# Antibody mutations against Corynebacterium UPF0102 protein CWC39_03100

Target sequence: MGDTRETGRRGETQARHYLEQRGYAVLGQNWHSRFGELDLIARSAAGMVVFVEVKSRASQWAGGGLAAVTAAKLRKMRLAAALWLRENPAEGERDVRFDVIDVGPDGVRHHVEGVW

Starting Fv, with heavy (HC) and light (LC) chains each numbered sequentially: VH: QVQLVQSGAEVKKPGSSVKVSCKASGYTSPRQGFSWVRQAPGQGLEYLGIIQLSYGNTNYNEKFKGRVTITADKSTSTAYMELSSLRSEDTAVYYCARVLFSFADDHLDFDVWGQGTMVTVSS VL: DVVMTQSPLSLPVTLGQPASISCRSSQSLYEGDFGNFLYWFQQRPGQSPRRLIYKVSTRDSGVPDRFSGSGSGTDFTLKISRVEAEDVGVYYCMQGLELPFTFGQGTKLEIK

Computed backbone of the complex, before any changes:
């Protein structure tokens, strides 16, 4: 099994830092719901609420191209995001975006903005 | 009241591309986007994809992966759908629909439809 | 993809009589306090589709109260209590829970 959880948490920290350097304000991390966990929740410099799935692989060095989420995962992300917005009504009037950040051993490889 | 007006009918050869426009006029919503749905002759409705107007983010039906591109011009409230590598089975009426997003309810509301654009693919 | 199955596909009805259209999804559309992600559209002959009912049972503005929707989970029904001539057309259910959004095959309602 290795340390998949440790790799994931390190990747989330790198993704958080990447976003903060680009003017995002991180509003939440590892937010749990009945639909699963939202890895990162941030407000973009333009004022959008962005829900981020972080894909992290300690040894994925050559292939790094897969940044897509499955339809089922995206559905869970949308429903989890809806719950978060209901609990954070100050953000409820903002536009919403769903992103994927792919993190390799040396940091963020890809940031796919608006997978939905 | 919102109205969606689409570009006119197209006749295309296999292997070419088509780009259909959809212009919204009248009342607008702060959280709107456009979806594209097609209907082959005598057949049902098939979702192609959707664009959220505020950022331009899209989602596509993977059945059409690599062949469909949806864009929008926020300043003119116009959405576009381009379908490439056309085949005879792409012959259909292509509809745009305005979609209202309610993110806290995870609700998408296809409330207004354009008049449709007939695309005929024949040799 | 979620498969939406309608029955009947052809529905001849005598004017003034009730009509009922079934829609079944290959997986549950129910998500608790979000309700069910099931929608109905009407397409009159030669026209674009029109939103009829959203979230199972909520009629769109201007939809007559003779149209009603019901169901939950995987089984849904659209009813017309008294069919009028203007109701001729094709009716589609759609699921809006999981991408890609998918439609039933359509039910063609005709006056006998």
């Amino acid at each position: 099994m290795g340390d998949t959880r440790e790799t994931g948490r390190r990747g989330e920290t790198q993704a958080r830092h990447y976003l903060e350097q680009r003017g995002y304000a991180v509003l939440g991390q590892n937010w749990h719901s009945r639909f699963g966990e939202l890895d990162l929740i941030a407000r973009s410099a333009a004022g959008m609420v962005v829900f981020v799935e972080v894909k992290s692989r300690a040894s994925q060095w050559a292939g790094g191209g897969l940044a897509a989420v499955t339809a089922a995962k995206l559905r869970k992300m949308r429903l989890a995001a809806a719950l978060w917005l209901r609990e954070n009504p100050a953000e409820g009037e903002r536009d919403v975006r769903f992103d994927v950040i792919d993190v390799g051993p040396d940091g963020v490889r890809h940031h796919v903005e608006g997978v939905w | 009241q919102v109205q969606l007006v689409q570009s006119g009918a197209e006749v295309k050869k296999p292997g070419s591309s088509v780009k259909v426009s959809c212009k919204a006029s009248g009342y607008t919503s702060p959280r709107q986007g456009f979806s594209w749905v097609r209907q082959a002759p005598g057949q049902g409705l098939e979702y192609l994809g959707i664009i959220q107007l505020s950022y331009g983010n899209t989602n596509y039906n993977e059945k059409f992966k690599g062949r469909v591109t949806i864009t929008a011009d926020k300043s003119t409230s116009t959405a576009y759908m381009e379908l490439s590598s056309l085949r005879s089975e792409d012959t259909a009426v292509y509809y745009c629909a305005r979609v209202l997003f309610s993110f806290a309810d995870d609700h998408l509301d296809f409330d207004v439809w354009g008049q449709g654009t007939m695309v005929t693919v024949s040799s | 993809d979620v498969v939406m199955t309608q029955s009947p596909l052809s529905l001849p009805v005598t004017l003034g009589q009730p009509a009922s259209i079934s829609c079944r999804s290959s997986q549950s559309l129910y998500e608790g306090d979000f309700g069910n992600f099931l929608y109905w559209f009407q397409q009159r002959p030669g026209q674009s589709p029109r939103r009829l009912i959203y979230k199972v049972s909520t009629r769109d503005s201007g939809v007559p109260d003779r149209f009603s929707g019901s169901g939950s989970g995987t089984d849904f029904t659209l009813k017309i209590s008294r069919v009028e001539a203007e109701d001729v057309g094709v009716y589609y259910c759609m699921q809006g829970l999981e991408l890609p959004f998918t439609f039933g095959q359509g039910t063609k309602l005709e006056i006998k």

All structures and binding effects here are computed, not measured.

## Trial 1

LC F34 rests against target F35, L79, A82, L83 and R86. What does LC F34R do?

Prediction: Computed binding drops sharply, and the starting design stays. The mutant cannot be placed reliably, so its contacts are unknown. Arginine probably suits this largely hydrophobic patch poorly, especially beside the positive target R86.

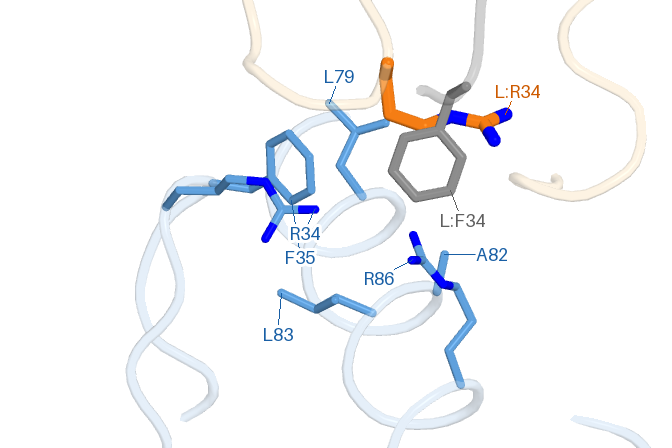
LC F34R by target R34, F35, L79, A82, L83 and R86, with the old side chain gray, the new orange and the target blue. Dashes in these pictures mark polar contacts in a single prediction; the description keeps to bonds found in a majority of the models.

## Trial 2

HC Y55 lies against target M48, R97 and E113, hydrogen-bonding to the last. How does HC Y55D fare?

Prediction: The modelled interaction gets much weaker, with no dependable pose, and tyrosine stays. Aspartate is likely too short to cover this surface and may repel target E113.

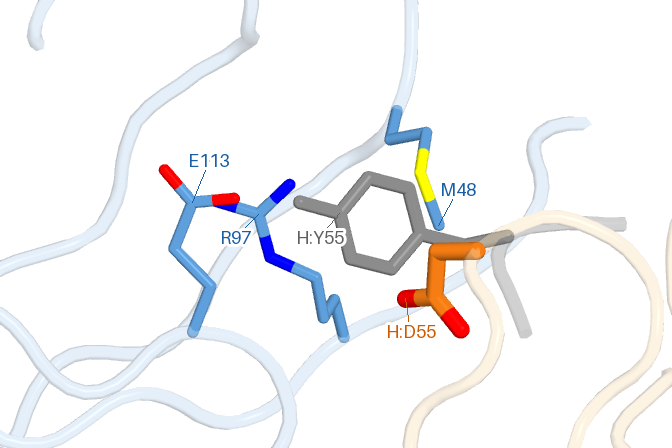
HC Y55D, overlaid on the earlier pose, with target M48, R97 and E113.

## Trial 3

LC G32, in CDR-L1, has no lasting contact with the target. What follows from LC G32E?

Prediction: Computed binding goes up greatly, making this the best design so far. The backbone of LC E32 hydrogen-bonds to target R34. The LC D33 backbone also gains a bond to target R86, and HC F103 meets target D95. Replacing flexible glycine may steady the loop, and a negative charge may suit the nearby arginines.

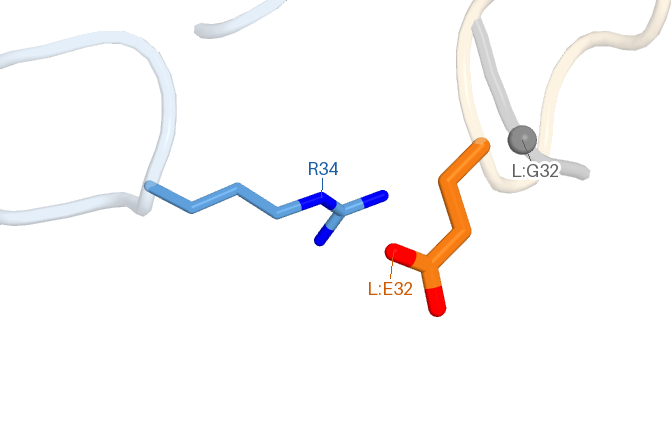
LC G32E beside target R34.

## Trial 4

With LC G32E carried forward, LC D33 forms a salt bridge with target R34, and its backbone bonds to target R86. What does LC D33E change?

Prediction: Computed binding is about level, so aspartate stays. Glutamate keeps both bonds and also leans on target R34, while some HC contacts shift. Either acid seems able to reach the flexible arginine.

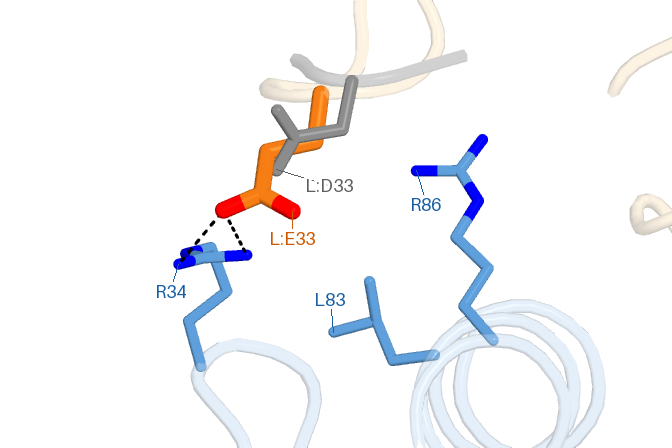
LC D33E with target R34, L83 and R86.

## Trial 5

The LC F34 ring still covers target F35, L79, A82, L83 and R86. How does LC F34M compare?

Prediction: The modelled interaction gets weaker, and the mutation is dropped. Methionine keeps target F35, A82 and L83 but loses L79 and R86; HC contacts also rearrange. Together with the arginine result, this suggests that the patch prefers a broad hydrophobic ring to a flexible chain.

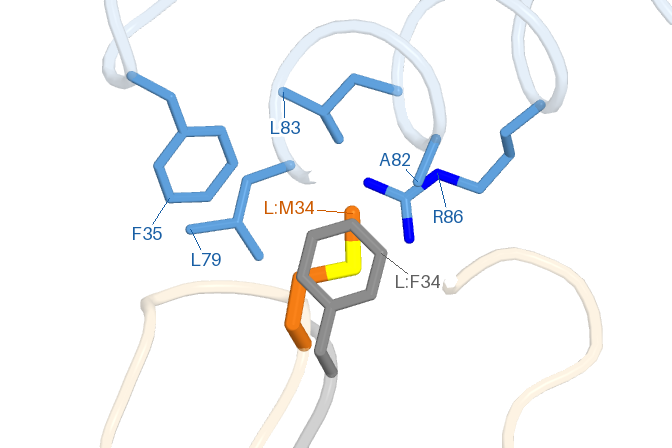
LC F34M among target F35, L79, A82, L83 and R86.

## Trial 6

HC T58, in CDR-H2, only grazes target G114, V115 and W116. What happens with HC T58Y?

Prediction: Computed binding goes down, so threonine remains. Tyrosine finds no stable contact. HC Y55 loses its hydrogen bond to target E113, and packing is lost between HC S54 and target D95 and between HC R31 and target R94. The larger, unbranched-at-the-base side chain may shift the loop that positions its neighbours.

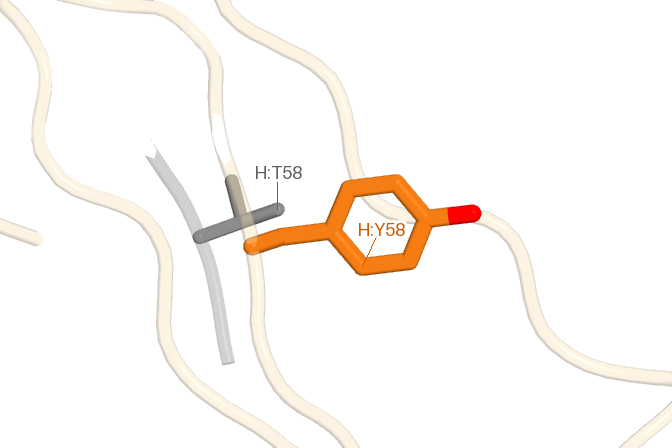
HC T58Y, with no target residue near enough to draw.

## Trial 7

HC R31, in CDR-H1, runs along target E93, R94 and D95 and hydrogen-bonds to the E93 backbone. What is the effect of HC R31N?

Prediction: The modelled interaction becomes far weaker, and arginine is retained. Asparagine merely brushes target R94, D95 and V96, and the bond from HC Y55 to target E113 disappears. Arginine's reach and positive charge probably both matter along this acidic loop.

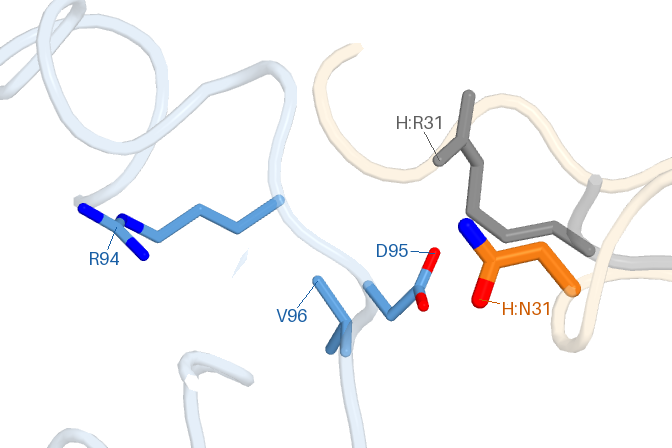
HC R31N with target R94, D95 and V96, the earlier binder overlaid on the new pose.

## Trial 8

HC F103, in CDR-H3, sits against target D95 and V96. How does the design respond to HC F103W?

Prediction: The modelled interaction gets stronger, and HC F103W joins LC G32E in the best design so far. Tryptophan hydrogen-bonds to target D95 and contacts V96, F98 and W116. HC Q52 also gains a bond to target D95, though LC F37 eases off target L79. The indole likely helps by offering both a wider surface and an NH donor, which phenylalanine lacks.

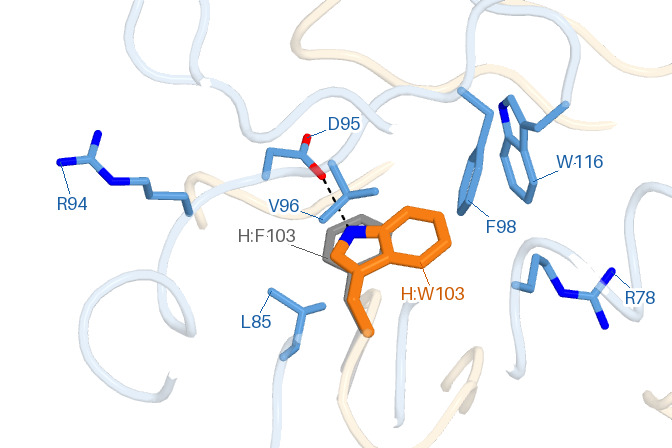
HC F103W with target residues including D95, V96, F98 and W116.

## Trial 9

LC D33 still pairs with target R34 and bonds through its backbone to target R86. What does LC D33E do with HC W103 present?

Prediction: Computed binding again hardly moves, and the mutation is not adopted. The backbone bond survives, but the salt bridge goes, as does HC Q52's contact with target W116. This salt bridge may therefore contribute little.

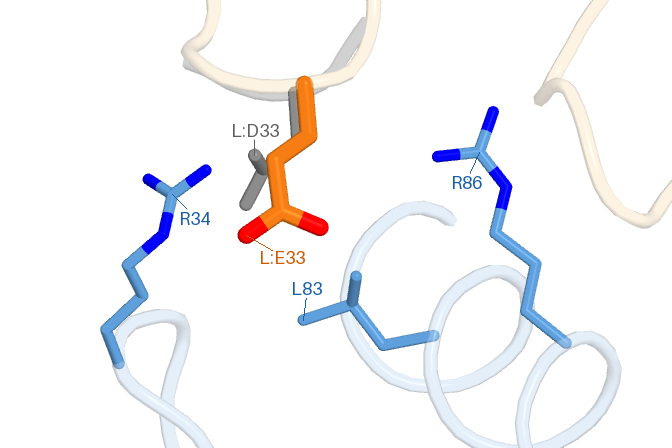
LC D33E near target R34, L83 and R86.

## Trial 10

HC D105, in CDR-H3, makes a salt bridge with target R86. Where does HC D105L lead?

Prediction: Computed binding falls, leaving aspartate in place. Leucine touches target A82 instead. Despite added packing by HC W103 and LC F37, HC R31 loses packing on target E93 and R94, and HC Q52 loses its bond to target D95. The hydrophobic gains apparently cannot repay the lost charge pair and these other contacts.

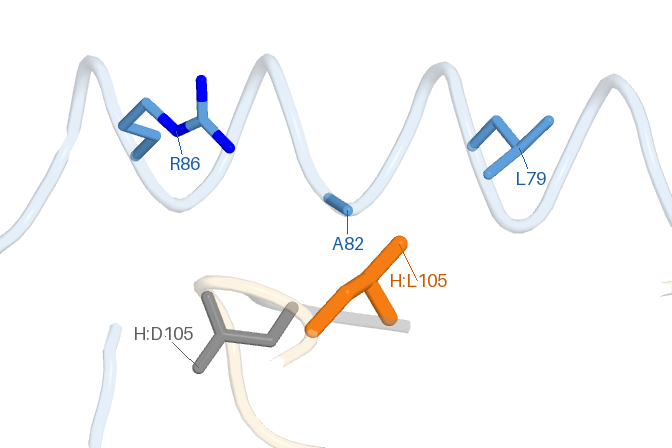
HC D105L with target L79, A82 and R86.

## Trial 11

HC R31 now has a salt bridge to target E93, besides its backbone bond there and its contacts with target E93, R94 and D95. How does HC R31N fare here?

Prediction: The modelled interaction weakens, so arginine stays again. This time asparagine hydrogen-bonds to the backbones of target E93 and D95 and rests on D95, but the salt bridge is gone. Even with these bonds, a short neutral side chain seems a poor substitute.

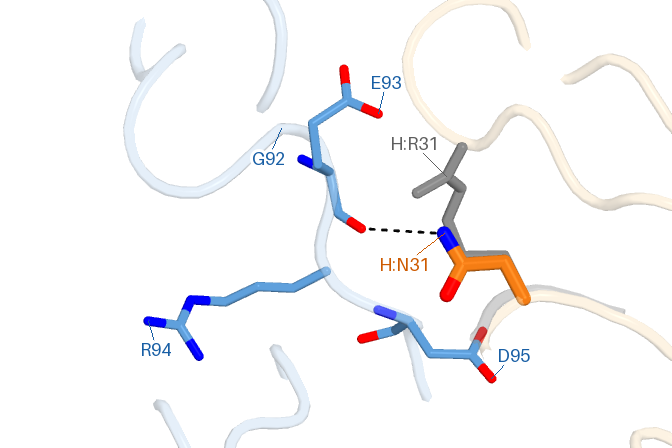
HC R31N alongside target G92, E93, R94 and D95.

## Trial 12

HC S54, in CDR-H2, touches and hydrogen-bonds to target D95. What comes of HC S54R?

Prediction: Computed binding goes down, and serine is kept. Arginine forms a salt bridge with target D95, and HC N57 gains a bond to the target W116 backbone. However, HC Q52 loses its bond to target D95, and HC R31 its packing on target E93 and R94. The long side chain may crowd a site that other residues already serve.

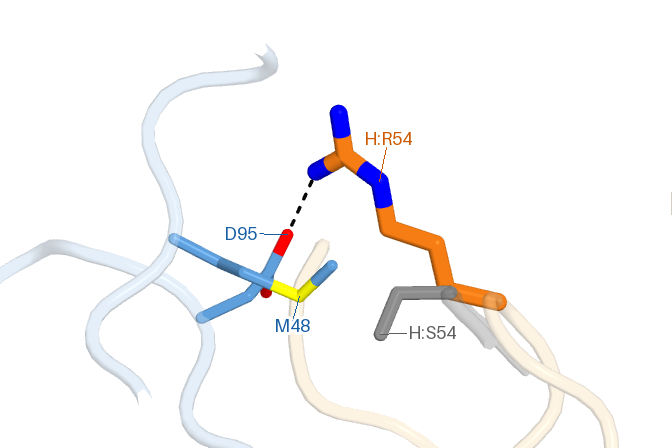
HC S54R with target M48 and D95.

## Trial 13

LC L99, in CDR-L3, makes only glancing contact with target A71. What does LC L99F do?

Prediction: The modelled interaction is essentially unchanged, so leucine remains. Phenylalanine reaches target L74 and W116, and the contacts do not explain why this brings no gain.

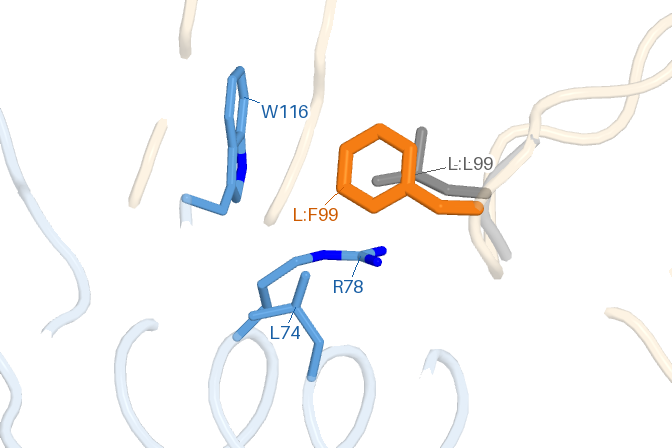
LC L99F with target L74, R78 and W116.

## Trial 14

LC F37, in CDR-L1, now just skims target L79. What results from LC F37L?

Prediction: Computed binding goes down steeply, and the mutation is discarded. Leucine holds no steady contact. HC R31 loses its salt bridge to target E93, and HC Y55 loses both its bond and its packing with target E113. These distant losses suggest that the ring supports the antibody's loops or its angle of approach.

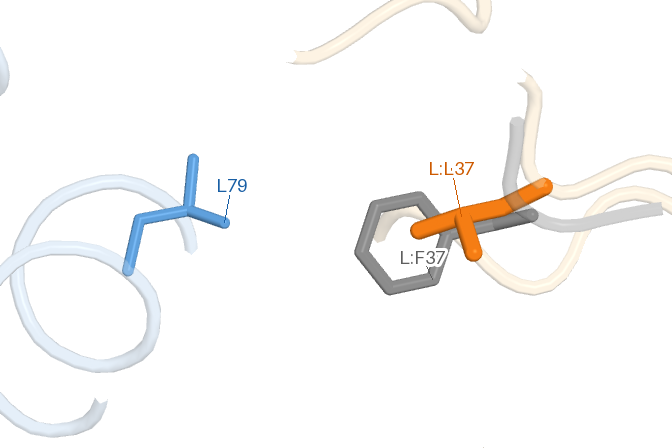
LC F37L beside target L79.

## What the target wants

The best design overall carries LC G32E and HC F103W, and its computed binding is far stronger than the starting design's.

Its sequence: VH: QVQLVQSGAEVKKPGSSVKVSCKASGYTSPRQGFSWVRQAPGQGLEYLGIIQLSYGNTNYNEKFKGRVTITADKSTSTAYMELSSLRSEDTAVYYCARVLFSWADDHLDFDVWGQGTMVTVSS VL: DVVMTQSPLSLPVTLGQPASISCRSSQSLYEEDFGNFLYWFQQRPGQSPRRLIYKVSTRDSGVPDRFSGSGSGTDFTLKISRVEAEDVGVYYCMQGLELPFTFGQGTKLEIK

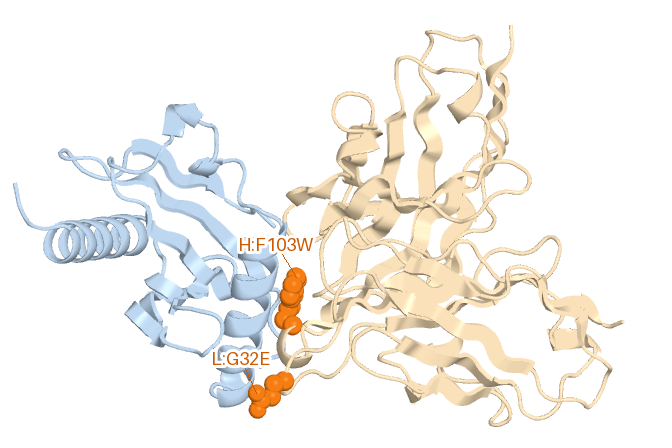
The final complex, with the target pale blue, the binder pale orange, and the LC G32E and HC F103W side chains as orange spheres.

The predictions favor aromatic anchors: phenylalanine at LC 34 on the hydrophobic patch around target F35 and L83, tyrosine at HC 55 by target M48, R97 and E113, and tryptophan at HC 103 spanning target D95, V96, F98 and W116. HC I50, N57, N59, F101 and L108 also surround target W116, though none was mutated.

They also favor matched charges. Target R34, R75, R78 and R86 face acidic antibody residues, with glutamate preferred to glycine at LC 32, aspartate to leucine at HC 105, and either acid acceptable at LC 33. The acidic target loop at E93 and D95 is best served by a long, positive arginine at HC 31 and a small, polar serine at HC 54.

The predictions argue against replacing the rings at LC 34 and HC 55, shortening HC R31, or adding bulk at HC 54 and HC 58. They also favor keeping LC F37, however little of the target it touches.